Researcher: How does an antibody grip a site made mostly of loops, where polar side chains, charges and exposed backbone leave only scattered places for hydrophobic packing? The target is protein PRY1-like isoform X2 from Macrosiphini, and the binder is an antibody Fv.

The target sequence is: MALNDLSQNWANELAKRDVASHRPNNAYGENIYTIKSTEQVTELGIKAVNSWYNEIKYFDFQGSNDDMAASTKAFHFTQVIWKDSSELGVGASKSSKSGKLYVVCNYDPHGNIRSQFKDQVLQPSAGVP

The starting design is: VH: EVQLLESGGGLVQPGGSLRLSCAASGFTFSKWAMSWVRQAPGKGLEWVSAIEHKRGKTYYADSVKGRFTISRDNSKNTLYLQMNSLRDEDTAVYYCAKINFSSYSILPGDWGQGTLVTVSS VL: DIQMTQSPSSLSASVGDRVTITCQASQDISKGLNWYQQRPGKAPKLLIFEYNNLETGVPSRFSGSGSGTDFTFTISSLQPEDIATYYCQQGADYKYTFGQGTKLEIK

Backbone model:
Amino acid sequence: MALNDLSQNWANELAKRDVASHRPNNAYGENIYTIKSTEQVTELGIKAVNSWYNEIKYFDFQGSNDDMAASTKAFHFTQVIWKDSSELGVGASKSSKSGKLYVVCNYDPHGNIRSQFKDQVLQPSAGVP
Amino acid sequence: EVQLLESGGGLVQPGGSLRLSCAASGFTFSKWAMSWVRQAPGKGLEWVSAIEHKRGKTYYADSVKGRFTISRDNSKNTLYLQMNSLRDEDTAVYYCAKINFSSYSILPGDWGQGTLVTVSS
Amino acid sequence: DIQMTQSPSSLSASVGDRVTITCQASQDISKGLNWYQQRPGKAPKLLIFEYNNLETGVPSRFSGSGSGTDFTFTISSLQPEDIATYYCQQGADYKYTFGQGTKLEIK
């Protein structure tokens, strides 16, 4: 609930600025997705999760923690599936200037901690978003 | 505004103990990871310890592992560092820091004023 | 552990000069490099986070660049109040590390 409010407030700010950037001084993990589309907000969430999850193609489950932490192209994916990130906040907003849609997700606790990738990012056995 | 106020420093003999405290205000303490960083006189910054907010997991520099214990009391908005078996090389100003997270980095964003610990015979 | 090496360890420059400090990480840290200023007798202060983002209230003469293992901190026009020691810091984990520092003096 509070994490949804935080995410929504940032999404609103990004839409006002019309630029994707991370919240400064954040306590949480954060994924941001943007798209210029006429799609409905409900489909926007699915597209955001799919986009982040598709970064799985950049991730080597056989690598060391150091290898995994260096694969920053996969960091949206690794945050999505980070085992201990048990709370999620979601916000979405549309820029009146460009029509771009912004989706912001915040994760508590944050993931992508170098020493923890092998313990926290587990190979999928079923389709989990 | 974020405020961090360290206390508990002083003069102690080798082998002695001290407990440092850091009183926090201006933010929701329970939602933020916290850290101790030290600086020996005339030297650089050295990370000492960190504690996560949600799981309470703790991390220690090798030089202090087994001797120092980081803890927090969220009801008192206070971070602690229990220092046992103190050595001459532990002489430093000890800073309390609030940890920020960004996409690529865990970082001390806000710092206290520091408290001096002197270990001397 | 990721080791951070700063260069130079000290330097002296005149007001108005362009000052450059470099930092090298022992492992690839992508964009996760932060810069701090510590004035004499004061606590460190965050200036730049994630290699090139200025913290609120930090003058625009400060900037950062780089990625991977090699990073640069620049003061475009040195001011008298910039007398300080500057530190780089990586934070890929909670066990974060600092460079050894660069002491900056005004001639």

Modeller: All the structures and binding outcomes here are computed predictions, not measurements. Binder residues carry HC for heavy chain or LC for light chain, and the rest are the target's. Numbering is sequential along each chain.

At the start, HC CDR1 lies against target N25 to A27, and HC CDR2 faces the acidic D84, E87 and D108. HC CDR3 reaches N26, F75 and H110, while LC CDR3 follows I113 to S115.

Researcher: What happens in the first trial, with HC K31->I and LC Y51->A?

Modeller: Predicted binding is improved, and both mutations are carried forward. HC K31 only grazes target A27 and Y28, whereas isoleucine settles against them, plausibly because a branched hydrocarbon suits a methyl group and an aromatic ring. LC position 51, in CDR2, has no lasting contact before or after. The contacts point to the isoleucine, but neither mutation is tested alone.

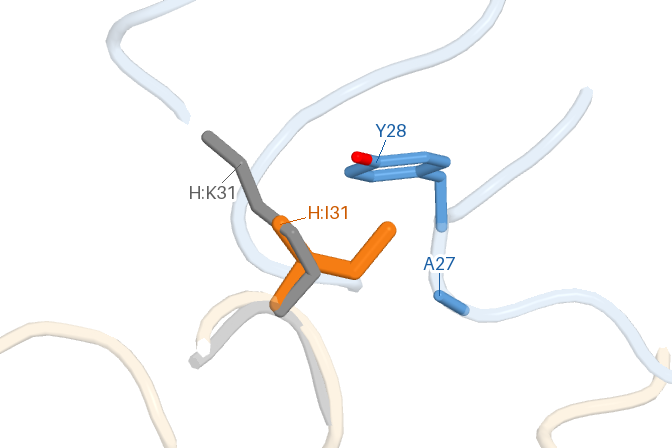
HC K31->I is shown beside target A27 and Y28, with the old side chain gray, the new one orange and target residues blue. Dashes in these pictures mark polar contacts in a single prediction; the discussion ignores those that don't recur across predictions.

Researcher: What about LC S30->T with LC D93->E?

Modeller: The pair scores below the best design so far. In CDR1, LC S30 rests on target T72, which threonine hardly reaches. In CDR3, LC E93 still hydrogen-bonds to S115 but loses the aspartate's bond to its backbone. Both mutations preserve the chemistry, so altered shape or reach may be the cost.

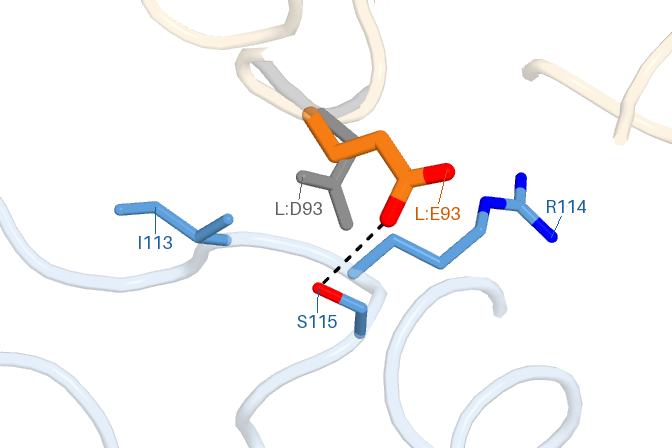
LC D93->E is shown with target I113, R114 and S115.

Researcher: And HC K54->R with HC K57->R, in CDR2?

Modeller: Predicted binding is essentially unchanged, so the lysines stay. HC R54 keeps the salt bridges to target E87 and D108. HC K57 only brushes Q116, while arginine hydrogen-bonds to it and pairs with D84. Lysine seems sufficient for this acidic patch, and the added contacts bring no clear benefit.

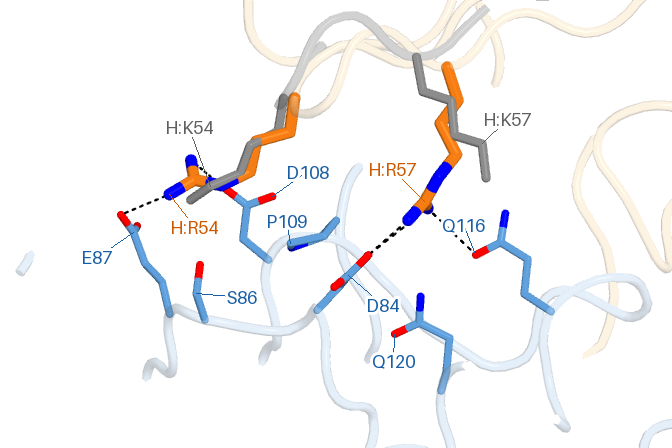
HC K54->R and HC K57->R appear with target residues including D84, E87, D108 and Q116.

Researcher: How do LC F49->L and LC Y94->S fare?

Modeller: Computed binding goes down sharply, and the pair is dropped. Beforehand, LC Y94 in CDR3 lies against target I113, while the framework residue LC F49 has no stable contact. The mutant cannot be placed reliably on the target, so its contacts are unknown. Serine may be too small to cover I113, though the framework mutation could also disturb the loops.

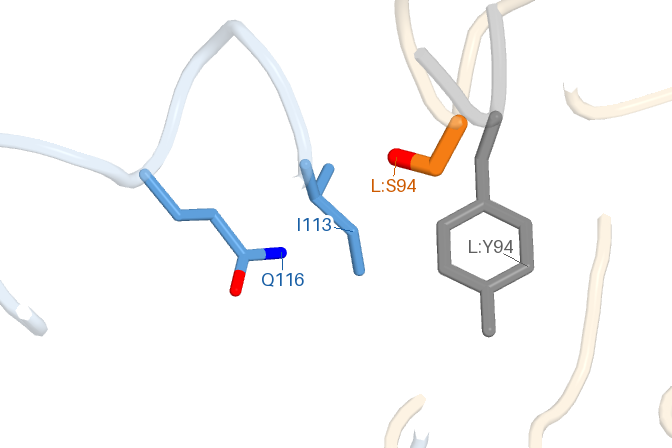
LC Y94->S is shown with target I113 and Q116.

Researcher: What does HC W32->Y do on its own?

Modeller: The modelled interface improves, making this the best design so far. The CDR1 tryptophan spreads across target N25, N26 and A27. Tyrosine keeps the A27 contact and hydrogen-bonds to the N25 backbone, suggesting that a smaller ring with a hydroxyl suits this loop. Elsewhere, LC S30 gains a hydrogen bond to T72, LC Y94 meets H110, and HC F101 shifts its packing from N26 and A27 to G29.

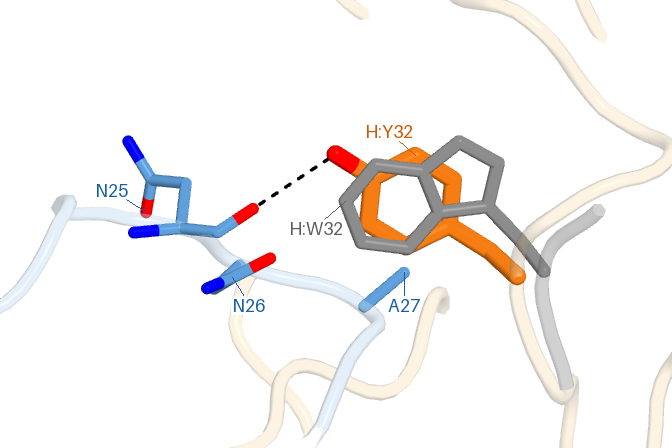
HC W32->Y is shown beside target N25, N26 and A27.

Researcher: What follows from HC Y59->K with LC S30->L?

Modeller: This design is predicted to bind far worse and is set aside. HC Y59 in CDR2 hydrogen-bonds to target Q116, but lysine finds no regular partner. LC L30 leans on A70 and gives up the serine's bond to T72. HC CDR3 also loses contacts with H22, G29 and H110. The lost polar contacts may matter, but the blame cannot be divided between the mutations.

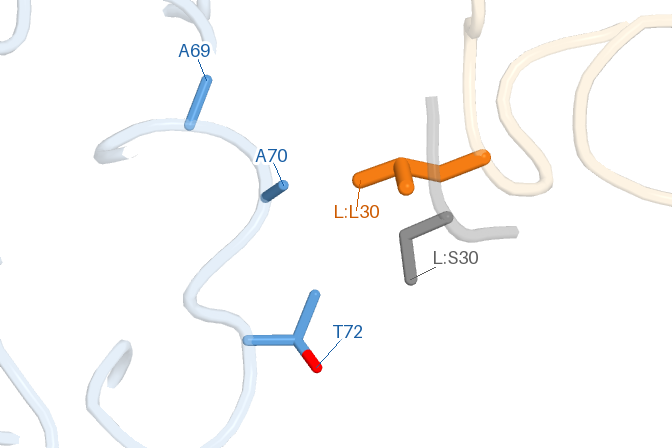
LC S30->L is shown with target A69, A70 and T72.

Researcher: And HC R55->S?

Modeller: It scores about level with the best design so far and is not adopted. The CDR2 arginine forms a salt bridge with target D84, while serine makes no persistent contact. That bridge appears dispensable, perhaps because pairing the charges barely repays taking them out of water.

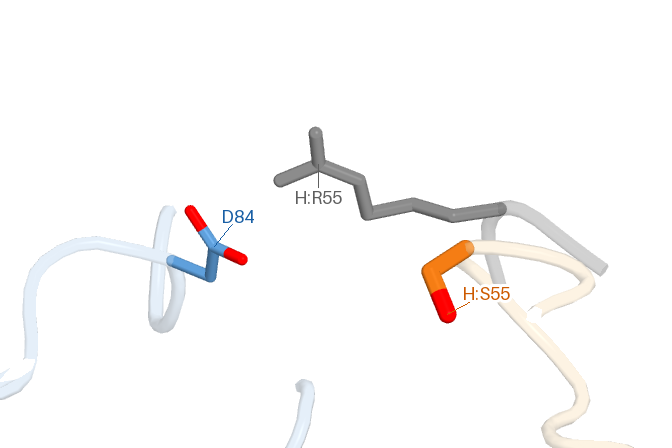
HC R55->S is shown with target D84.

Researcher: In CDR3, what is the effect of HC F101->L?

Modeller: Computed binding holds about steady, so phenylalanine stays in this trial. Leucine preserves the backbone-to-backbone hydrogen bond with target N26 and the packing against H110, while exchanging G29 for contacts along N26 to Y28. An aromatic ring is apparently not required here.

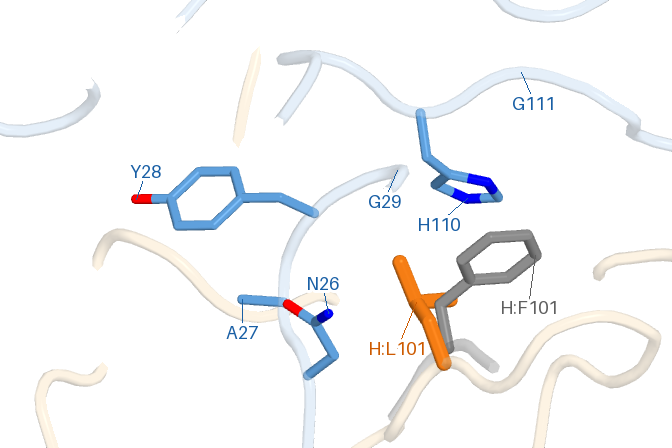
HC F101->L appears with target N26 to G29, H110 and G111.

Researcher: What about its neighbours, HC S102->Y and HC S103->G?

Modeller: Predicted binding is about the same, and the pair is not kept. Tyrosine reaches target P24, where HC S102 has no steady partner, but glycine loses the hydrogen bond from HC S103 to H22. HC Y104 trades T72 for N112, and HC I106 leaves H110. Gains and losses may cancel.

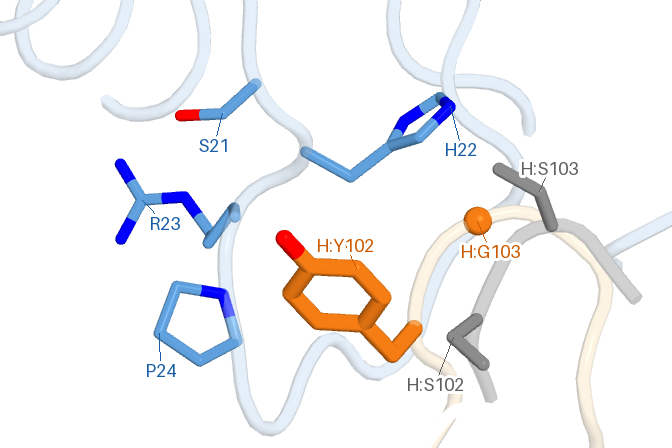
HC S102->Y and HC S103->G are shown with target S21 to P24.

Researcher: How does HC N100->F with LC A92->L compare?

Modeller: Predicted binding is reduced, so both CDR3 mutations are discarded. HC F100 still touches target N25, but its ring cannot replace the asparagine's hydrogen bond. LC L92 keeps the alanine's backbone bond and packing with R114. Meanwhile, LC D28 loses its backbone bond to R114, and HC K54 leaves P109. Either the lost amide or the added bulk could be responsible.

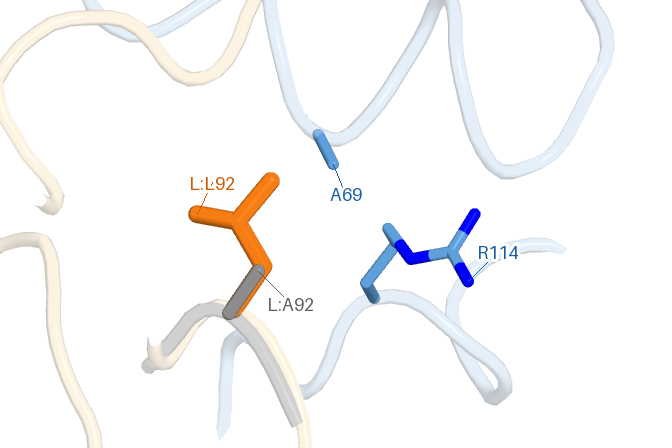
LC A92->L is shown with target A69 and R114.

Researcher: What happens when HC F101->L is combined with HC S103->G?

Modeller: Computed binding goes up, and this becomes the best design so far. HC L101 retains the N26 backbone bond and sits against target N26, Y28 and H110, while glycine gives up the bond to H22. HC Y104 leaves T72, settles against G29 and E30, and hydrogen-bonds to the E30 backbone.

Leucine alone makes no clear difference on the same background, so glycine helps in its presence. Perhaps leucine frees room near G29 and glycine lets the loop bend to fill it.

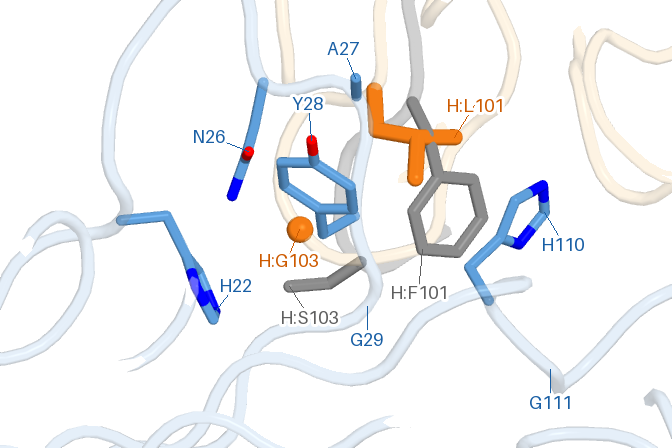
HC F101->L and HC S103->G appear with target H22, N26 to G29, H110 and G111.

Researcher: From there, what do HC S102->Y and LC S30->Y give?

Modeller: The modelled interface is neither clearly better nor worse, and both serines stay. HC Y102 adds packing against target P24 and N25 and a hydrogen bond to N25. LC Y30 rests on T72 as serine does, so a large side chain can evidently fit at that position.

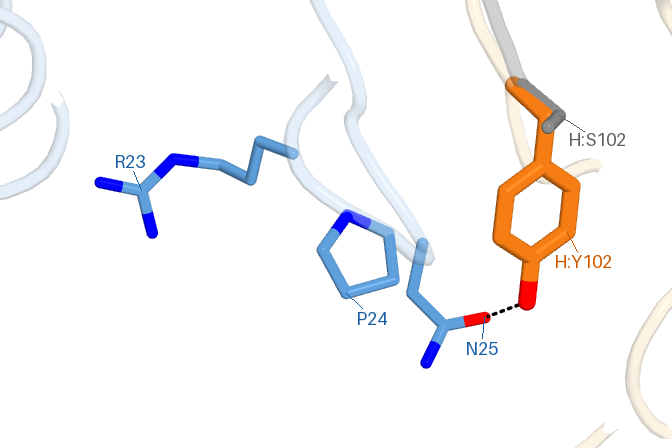
HC S102->Y is shown with target R23, P24 and N25.

Researcher: And HC S102->Y with LC K31->G?

Modeller: Predicted binding is again effectively unchanged, and neither is retained. This time the tyrosine lies against target H22. LC position 31, in CDR1, makes no lasting contact as lysine or glycine, which fits a minor role.

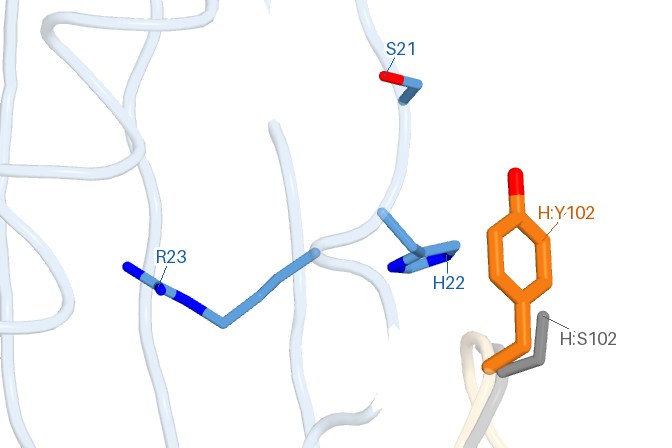
HC S102->Y is shown with target S21, H22 and R23.

Researcher: What does HC S102->Y do alone?

Modeller: It scores roughly level with the best design so far, so serine remains. The ring again adds contact with target H22. Its partners vary between trials, suggesting that it finds nearby surface without a well-fitting pocket.

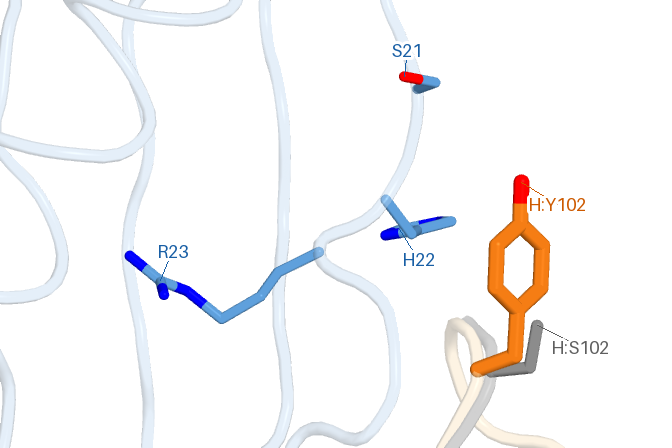
HC S102->Y appears beside target S21 to R23.

Researcher: What about HC N100->D with HC Y104->F?

Modeller: The modelled interface deteriorates, and the pair is rejected. HC D100 touches target N25 without the hydrogen bond. HC Y104 contacts G29, E30, F75, Q79 and N112, and hydrogen-bonds to N31 and the E30 backbone, but phenylalanine keeps only F75. The hydroxyl plausibly holds the ring in place. However, both replacements of HC N100 lose the N25 bond, so that loss may contribute too.

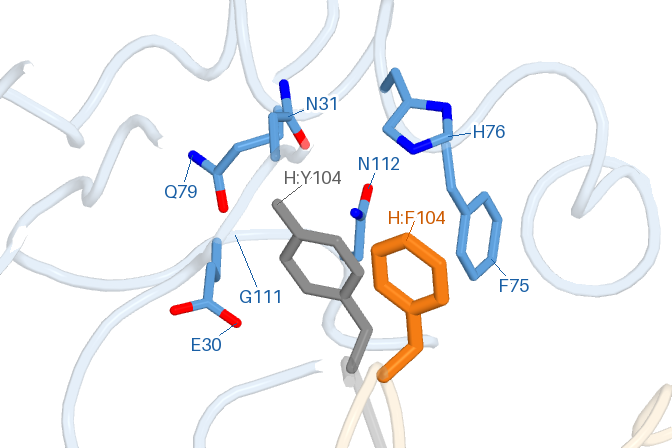
HC Y104->F is shown with target residues including E30, N31, F75, Q79 and N112.

Researcher: How do LC D28->Y and LC D93->E fare?

Modeller: The design is predicted to bind worse, and neither mutation is kept. In CDR1, LC Y28 rests against target A70, which aspartate only skims. LC E93 keeps the hydrogen bonds to S115 but loses packing against R114 and S115. Both trials containing this glutamate do worse, hinting that it is too long, although it is never tested alone.

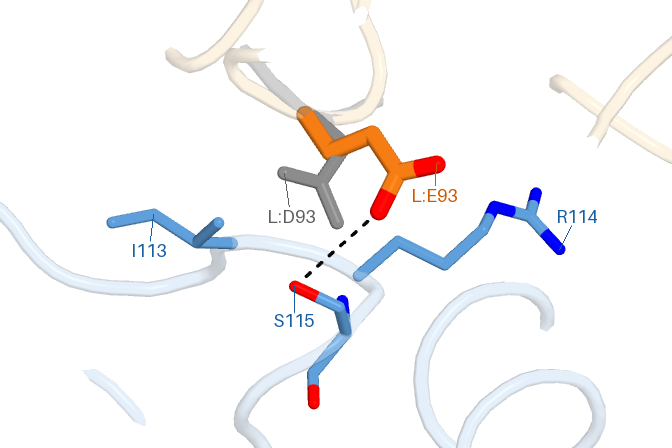
LC D93->E appears beside target I113, R114 and S115.

Researcher: Which design is best overall?

Modeller: It carries HC K31->I, HC W32->Y, HC F101->L, HC S103->G and LC Y51->A. It is predicted to bind far better than the start, and its interface is modelled with confidence.

Its sequence is: VH: EVQLLESGGGLVQPGGSLRLSCAASGFTFSIYAMSWVRQAPGKGLEWVSAIEHKRGKTYYADSVKGRFTISRDNSKNTLYLQMNSLRDEDTAVYYCAKINLSGYSILPGDWGQGTLVTVSS VL: DIQMTQSPSSLSASVGDRVTITCQASQDISKGLNWYQQRPGKAPKLLIFEANNLETGVPSRFSGSGSGTDFTFTISSLQPEDIATYYCQQGADYKYTFGQGTKLEIK

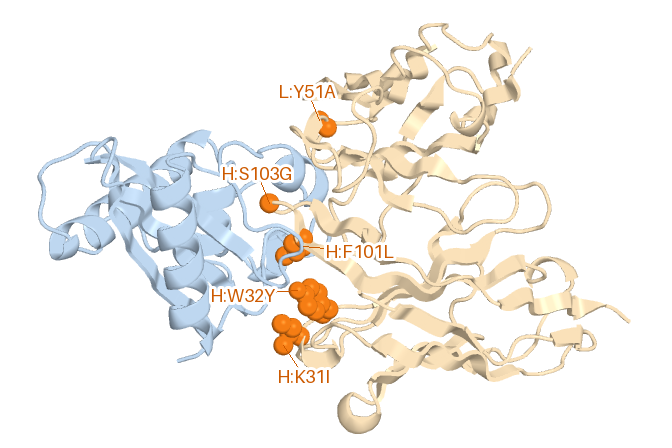
The whole final complex shows the target in pale blue and the binder in pale orange, with side chains that differ from the start as orange spheres.

Researcher: What does this target want from a binder?

Modeller: The predictions favor hydrophobic packing combined with well-placed hydrogen bonds, often to backbone. Along target N25 to Y28, that means aliphatic side chains at HC 31 and HC 101, tyrosine at HC 32 and an amide at HC 100. Glycine at HC 103, together with HC L101, appears to let HC Y104 reach E30 and N31.

The favored design also keeps a positive charge at HC 54 for target E87 and D108, and HC Y59 for Q116. Across H110 to S115, it uses a small LC A92, a short acidic LC D93 and an aromatic LC Y94.

The predictions argue against replacing HC Y59, HC N100, HC Y104 or LC Y94, lengthening LC A92 or LC D93, or pulling LC 30 away from T72, though all that evidence comes from paired mutations. Extra arginines in HC CDR2 and a ring at HC 102 add contacts without improving predicted binding.